# Tuning a minibinder against a RelE/ParE family toxin

A phenylalanine stands on a strand of the target, a type II toxin-antitoxin system RelE/ParE family toxin from Planomonospora, near a helical surface of leucines, valine and charged residues. The binder was a 94-residue minibinder. All structures and outcomes here were predicted by a model, and none was measured.

Target sequence: MARYTVFLDHEAALAASAMPDRVLKEIVSVLGTLAEDPYPGSDMLDPEGPQTERLVVGESVVMTLVINESAHEINVLGVIWTG

Starting binder: SNEFNIGIFFELPLDGFEDEELTEDEIIELLEEYAKKNGFELNFKDYPAEIAKVFYEEDENGNYIAIILILIYNKNDPSAQELIQKLKELQKLQ

In silico complex, binder last:
């Protein structure tokens, strides 16, 4: 199974570029795992919403992403450093 | 600073014997060599994209097994889109 291509939307890329390296390393590690299969490591953003809208809660970050299955792409819409 | 700039996450495999960080020019050479091994020419400097972040994936001995690149490009620039399509093709081979 091919990996998903991961894109960072403008706001996510801007947010990530402002983060300390240790937080960025967590983001990169999580995104690498999600690229293999984005569903086991994430939750539905809204339990009544589409399955392709995901929430990832890490140790230092919260990320929102949208999966485009037809293009085999993950779009990271937001990244928040939780402290 | 451009609101149309977006990022792409790209993993460039290494042979597992590197334990020192590489310069940007060395990373570009490795990327271009990787593309050539997989059947096409890529002259990265011809494209309007920037290497924004570089991270190294390590094995248990501290050797680098991959370089993880975050590239920034304008999503509306056709030249940048051409590069991105090439990178997507390379990633599918992994």
């Amino acid at each position: 199974m091919a990996r998903y291509t991961v894109f960072l939307d403008h706001e996510a890329a801007l947010a990530a570029s402002a983060m300390p390296d240790r937080v960025l390393k967590e983001i990169v590690s999580v995104l690498g795992t999600l690229a293999e299969d984005p569903y086991p490591g994430s939750d539905m953003l809204d339990p009544e919403g589409p399955q392709t809208e995901r929430l990832v809660v890490g140790e230092s970050v919260v990320m929102t992403l949208v999966i485009n299955e037809s293009a085999h792409e993950i779009n990271v819409l937001g990244v928040i450093w939780t402290g | 600073s451009n609101e149309f700039n977006i990022g792409i996450f790209f993993e460039l495999p290494l042979d597992g014997f590197e334990d020192e960080e590489l310069t940007e020019d060395e990373i570009i050479e490795l990327l271009e060599e990787y593309a050539k091994k997989n059947g096409f020419e890529l002259n990265f400097k011809d494209y309007p994209a920037e290497i924004a972040k570089v991270f190294y994936e390590e094995d248990e001995n501290g050797n680098y097994i991959a370089i993880i690149l975050i590239l920034i490009y304008n999503k509306n620039d056709p030249s940048a889109q051409e590069l991105i399509q090439k990178l997507k093709e390379l990633q599918k081979l992994q």

The binder's first strand paired with the target's strand, with backbone hydrogen bonds from binder Gly7 to target Leu8 and from binder Phe9 to target Val6. Each trial was built on the running best and compared with it.

## The N-terminal loop and the paired strand

Trial 1 made the replacement E3D in a binder loop, where Glu3 grazed target His10. Under E3D, the interface was predicted to become much weaker. The shorter Asp3 held no lasting contact, though so faint a loss hardly explained the result.

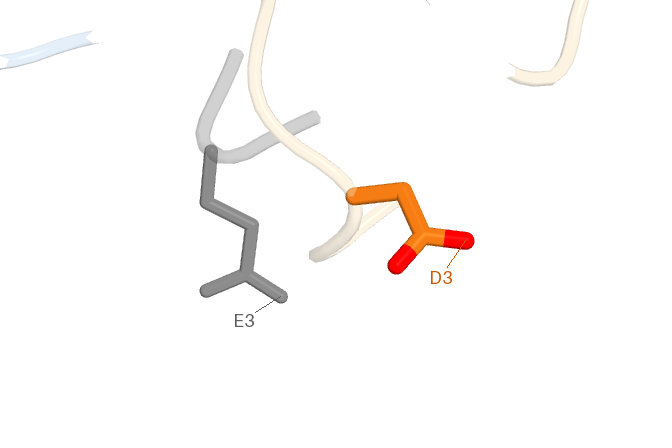
E3D, with no target residue near enough to draw; close-ups show old side chains in gray, new ones in orange and target residues in blue. In every panel, a dashed line is a polar contact in that particular model; the description keeps to bonds found in a majority of the models.

Trial 2 combined I6D+F55M+I84A. Ile6 had rested on target Asp9, second-strand Phe55 on target Leu24, Lys25 and Val28, and second-helix Ile84 on target Phe7. In the screen, the combination was predicted to weaken binding. Asp6 sat near the like-charged Asp9, Met55 traded Val28 for target Asp21, and Ala84 fell short of Phe7. Repulsion and lost packing were both plausible causes.

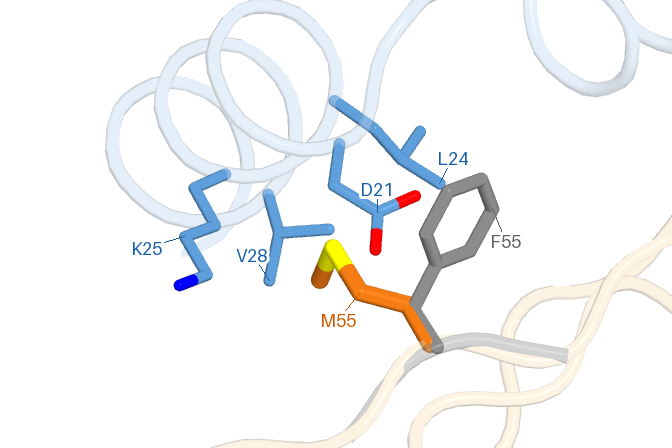
F55M with target Asp21, Leu24, Lys25 and Val28.

Trial 3 tested I6M+F9A+Y73M. Ile6 had touched target Asp9, Phe9 had lain against target Val6, Val28 and Leu31, and loop residue Tyr73 against target Phe7. The set greatly weakened predicted binding. No reliable complex emerged. Removing Phe9's ring may have emptied a hydrophobic patch, but that replacement was not isolated.

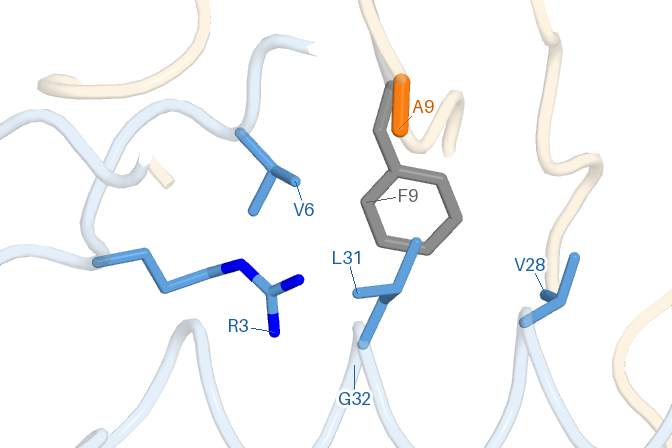
F9A with target Val6, Val28 and Leu31.

Trial 4 reversed the charge of Glu3, at the fringe of target His10, with E3K. Introducing it gave far looser predicted binding. Lys3 found no stable partner, and binder Asn5 exchanged its hydrogen bond to the His10 backbone for packing. Since aspartate had also fared badly, charge alone seemed an inadequate explanation.

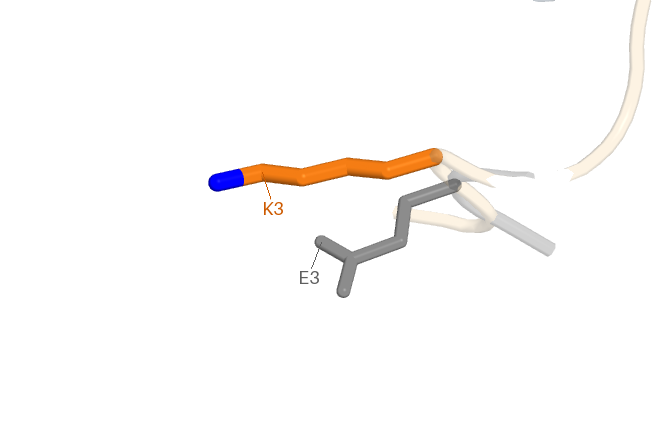
E3K, with no target residue near enough to draw.

Trial 5 joined E3D+I6F+I8F. Glu3 had brushed target His10, Ile6 had met target Asp9, and Ile8 target Thr5 and Phe7. Adding these was expected to make binding much weaker. Asp3 still brushed His10, Phe6 covered Asp9 and His10, and Phe8 kept the same partners. The contacts showed no clear defect, and E3D, costly alone, obscured the rings' effect.

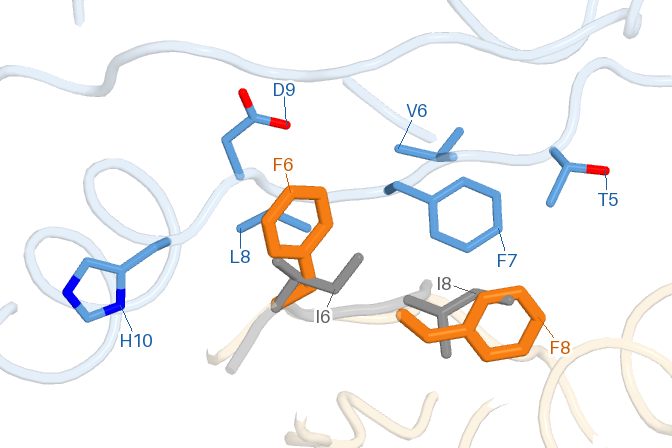
I6F+I8F along target Thr5 through His10.

## Across the sheet and its surroundings

Trial 6 was K53M+I70T+Q91R. Second-strand Lys53 had leaned on target Leu24, third-strand Ile70 had skimmed target Leu8, and second-helix Gln91 had skimmed target Arg3, Tyr4 and Thr5. This variant's predicted binding was far weaker than that of the running best. Its placement was too uncertain to read contacts or single out a cause.

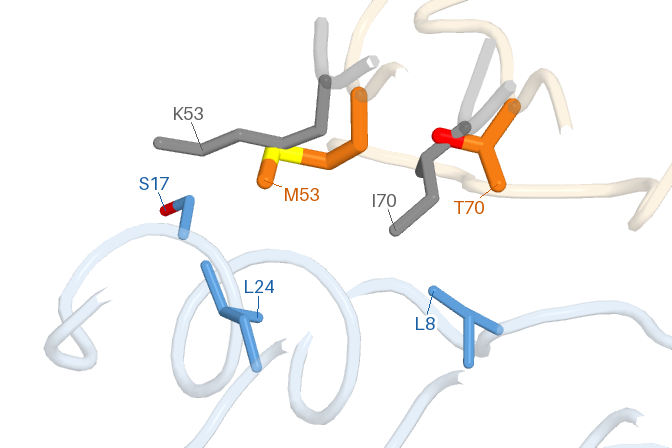
K53M+I70T, overlaid on the earlier pose, with target Leu8, Ser17 and Leu24.

Trial 7 introduced F40L at a binder loop position with no persistent target contact. Under F40L, the modelled interface became stronger, and the variant became the running best. Leu40 made no such contact either, so the effect was presumably indirect, perhaps through the binder's own packing.

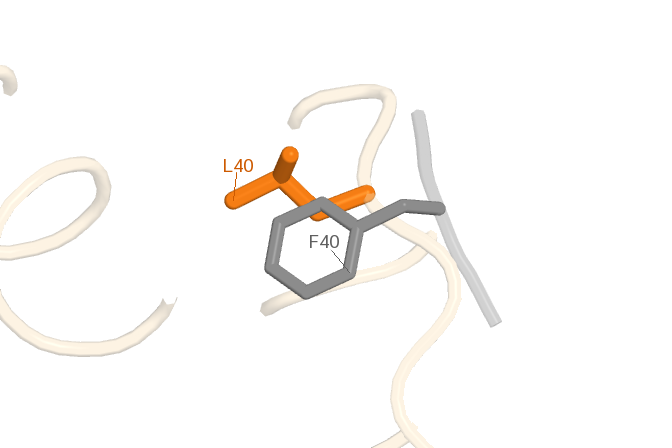
F40L, with no target residue near enough to draw.

Trial 8 placed G7K in the first strand, where Gly7 bonded backbone to backbone with target Leu8. The screen predicted essentially unchanged binding, and Gly7 stayed. Lys7 preserved the bond and reached target Ala13. Binder Lys53 gained a salt bridge to target Asp21, while binder Tyr73 left target Phe7. Gains and losses may have balanced.

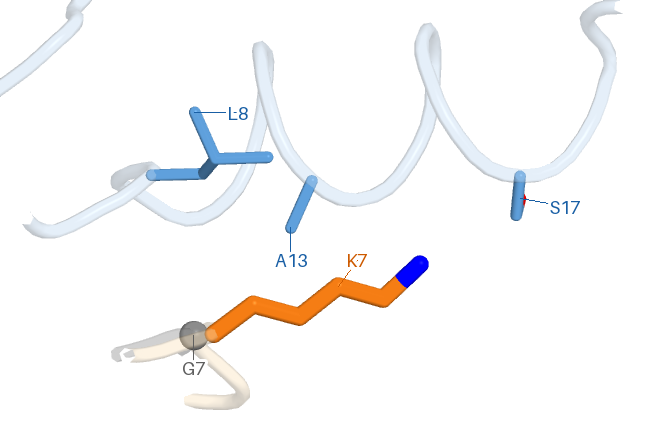
G7K with target Leu8, Ala13 and Ser17.

Trial 9 combined I8K+E11P+E29K. Ile8 had packed against target Thr5 and Phe7, Glu11 had formed a salt bridge with target Arg3, and first-helix Glu29 had no regular partner. Together they weakened predicted binding. The binder shifted, with Lys8 touching Phe7 and hydrogen-bonding to the target Val6 backbone, while Pro11 and Lys29 held nothing steadily. The lost salt bridge, or proline's poor fit in a strand, could have contributed.

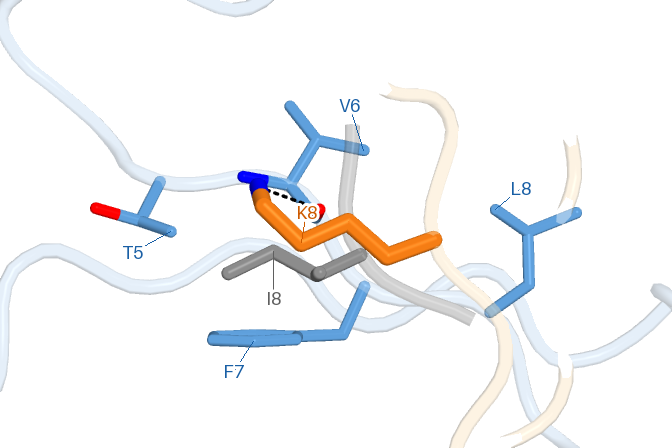
I8K with target Thr5, Val6, Phe7 and Leu8.

Trial 10 put I72E in the third strand, where Ile72 just reached target Ala13. Introducing it loosened predicted binding considerably. Glu72 had no enduring target contact. A charge in place of a hydrophobic strand residue may have unsettled the binder's fold.

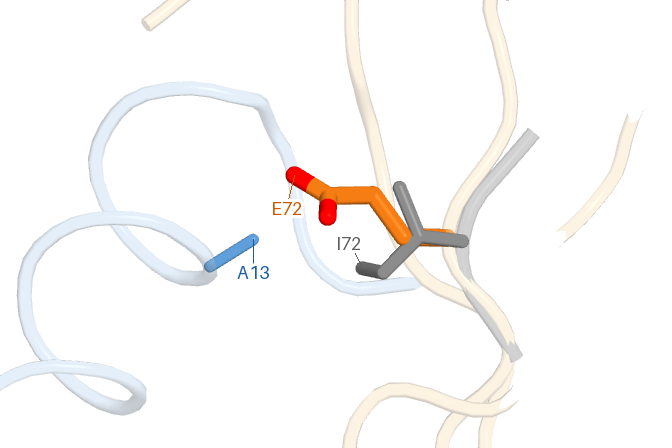
I72E with target Ala13.

Trial 11 tested I6G+G7V+K88V. Ile6 had contacted target Asp9, Gly7 had paired with target Leu8, and second-helix Lys88 had lain on target Thr5 and formed a salt bridge with target Glu73. Adding the set was expected to make binding far weaker. The model settled on no trustworthy arrangement. Valine could not preserve the salt bridge, and glycine might have loosened the strand, but their effects were inseparable.

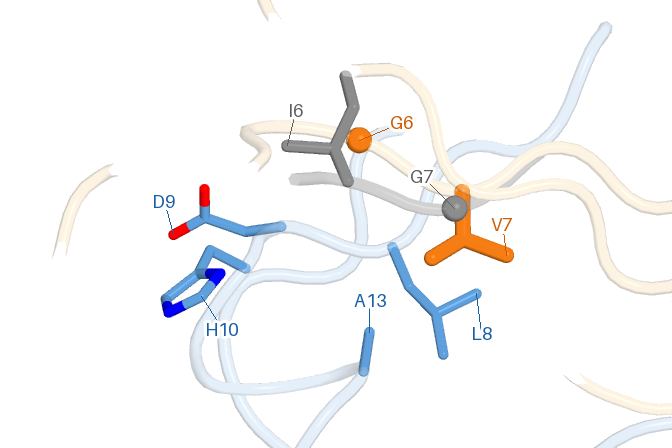
I6G+G7V with target Leu8, Asp9, His10 and Ala13.

## The helix-facing surface and the loops

Trial 12 made F55H, replacing the ring that lay across target Leu24, Lys25 and Val28. The variant's computed binding was much weaker than that of the running best. The binder moved, and His55 hydrogen-bonded to target Asp21 instead of covering that patch. A polar bond apparently could not replace broad nonpolar packing.

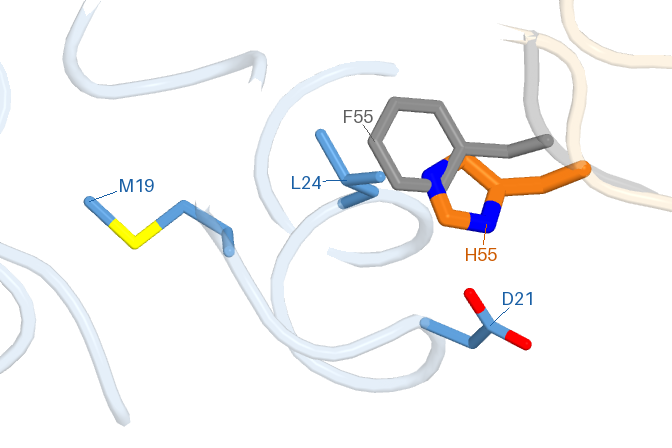
F55H with target Met19, Asp21 and Leu24.

Trial 13 joined E3I+F55I+Q91K. Glu3 had grazed target His10, Phe55 had covered target Leu24, Lys25 and Val28, and Gln91 had lightly met target Arg3, Tyr4 and Thr5. Under these replacements, the predicted interface became far weaker. No dependable pose was found. Isoleucine might have lacked the ring's reach, though changing Glu3 could also have accounted for the loss.

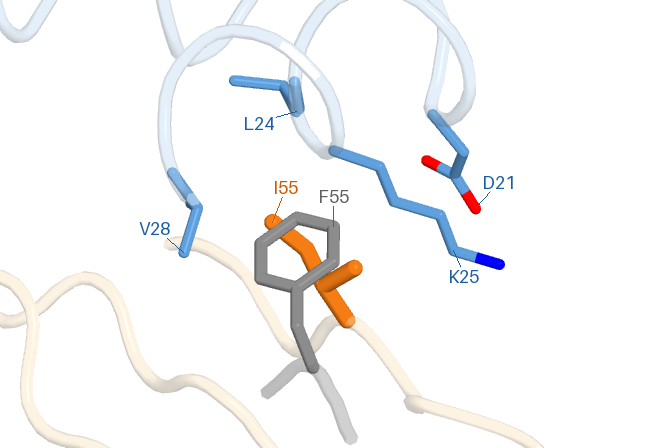
F55I with target Asp21, Leu24, Lys25 and Val28.

Trial 14 trimmed Glu3, at the edge of target His10, with E3A. The screen predicted sharply weakened binding. Ala3 still grazed His10, while binder Ile6 left target Asp9 and binder Tyr73 left target Phe7. Why this position was so sensitive remained unclear.

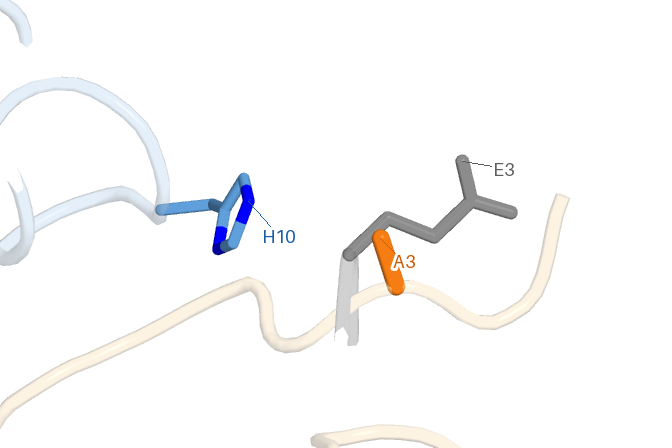
E3A with target His10.

Trial 15 combined E57L+I67V+L71Q in the second and third strands, at positions with no sustained target contact. The set strengthened predicted binding and became the running best. In a shifted pose, Leu57 packed against target Lys25, Val67 brushed target Val28, and Gln71 hydrogen-bonded to target His10. Binder Ile6 moved from target Asp9 to target Phe7. Leucine suits a lysine's hydrocarbon stem and an amide suits histidine, so either may have helped, but no replacement was tested alone.

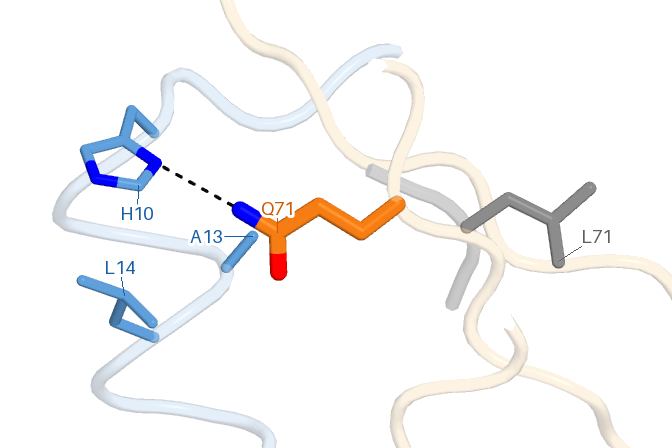
L71Q with target His10, Ala13 and Leu14.

Trial 16 lengthened Asp46, a binder loop residue without a steady target partner, through D46E. Introducing it left predicted binding about level, and Asp46 stayed. Glu46 likewise engaged nothing consistently, as might be expected of a conservative change outside the interface.

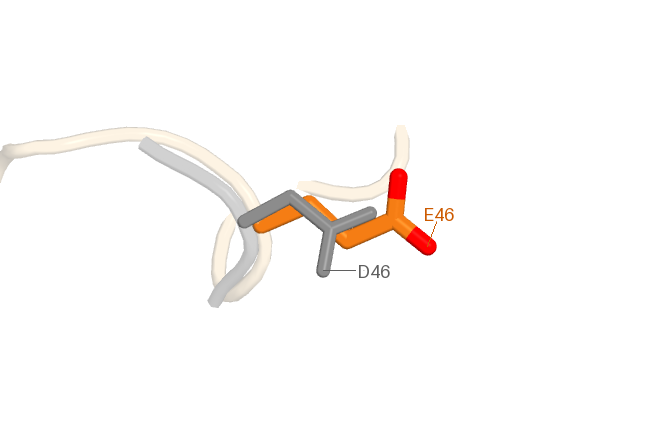
D46E, with no target residue near enough to draw.

## What the target wants from a binder

The overall best carried F40L+E57L+I67V+L71Q. Its interface was modelled with confidence, and its predicted binding was far stronger than the starting design's.

Final binder: SNEFNIGIFFELPLDGFEDEELTEDEIIELLEEYAKKNGLELNFKDYPAEIAKVFYLEDENGNYIAVILIQIYNKNDPSAQELIQKLKELQKLQ

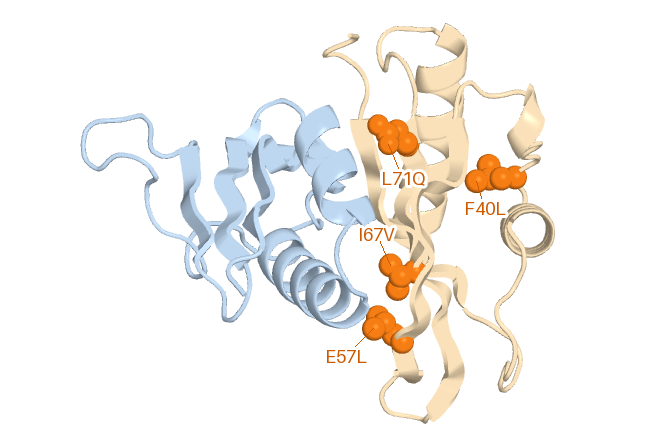
The final complex, with the target in pale blue, the binder in pale orange and the side chains that differ from the start as orange spheres.

The predictions favored backbone pairing from binder Asn5 and Gly7 to target His10 and Leu8, with hydrophobic binder Ile6, Ile8 and Ile84 around target Phe7. They favored large nonpolar rings against the target's helical surface: binder Phe9 on Leu8, Leu24, Ile27, Val28 and Leu31, and binder Phe55 on Asp21, Leu24, Lys25 and Val28. At the rim, the best model used binder Lys53 for a salt bridge to target Asp21, binder Gln71 for a hydrogen bond to target His10, and binder Leu57 to cover target Lys25.

Within the binder, the predictions preferred leucine at position 40 and glutamate at position 3, for reasons the contacts did not reveal. They argued against histidine at 55 and glutamate at 72. More tentatively, since these came only in combinations, they discouraged an acid beside target Asp9 and alanine at binder positions 9 or 84.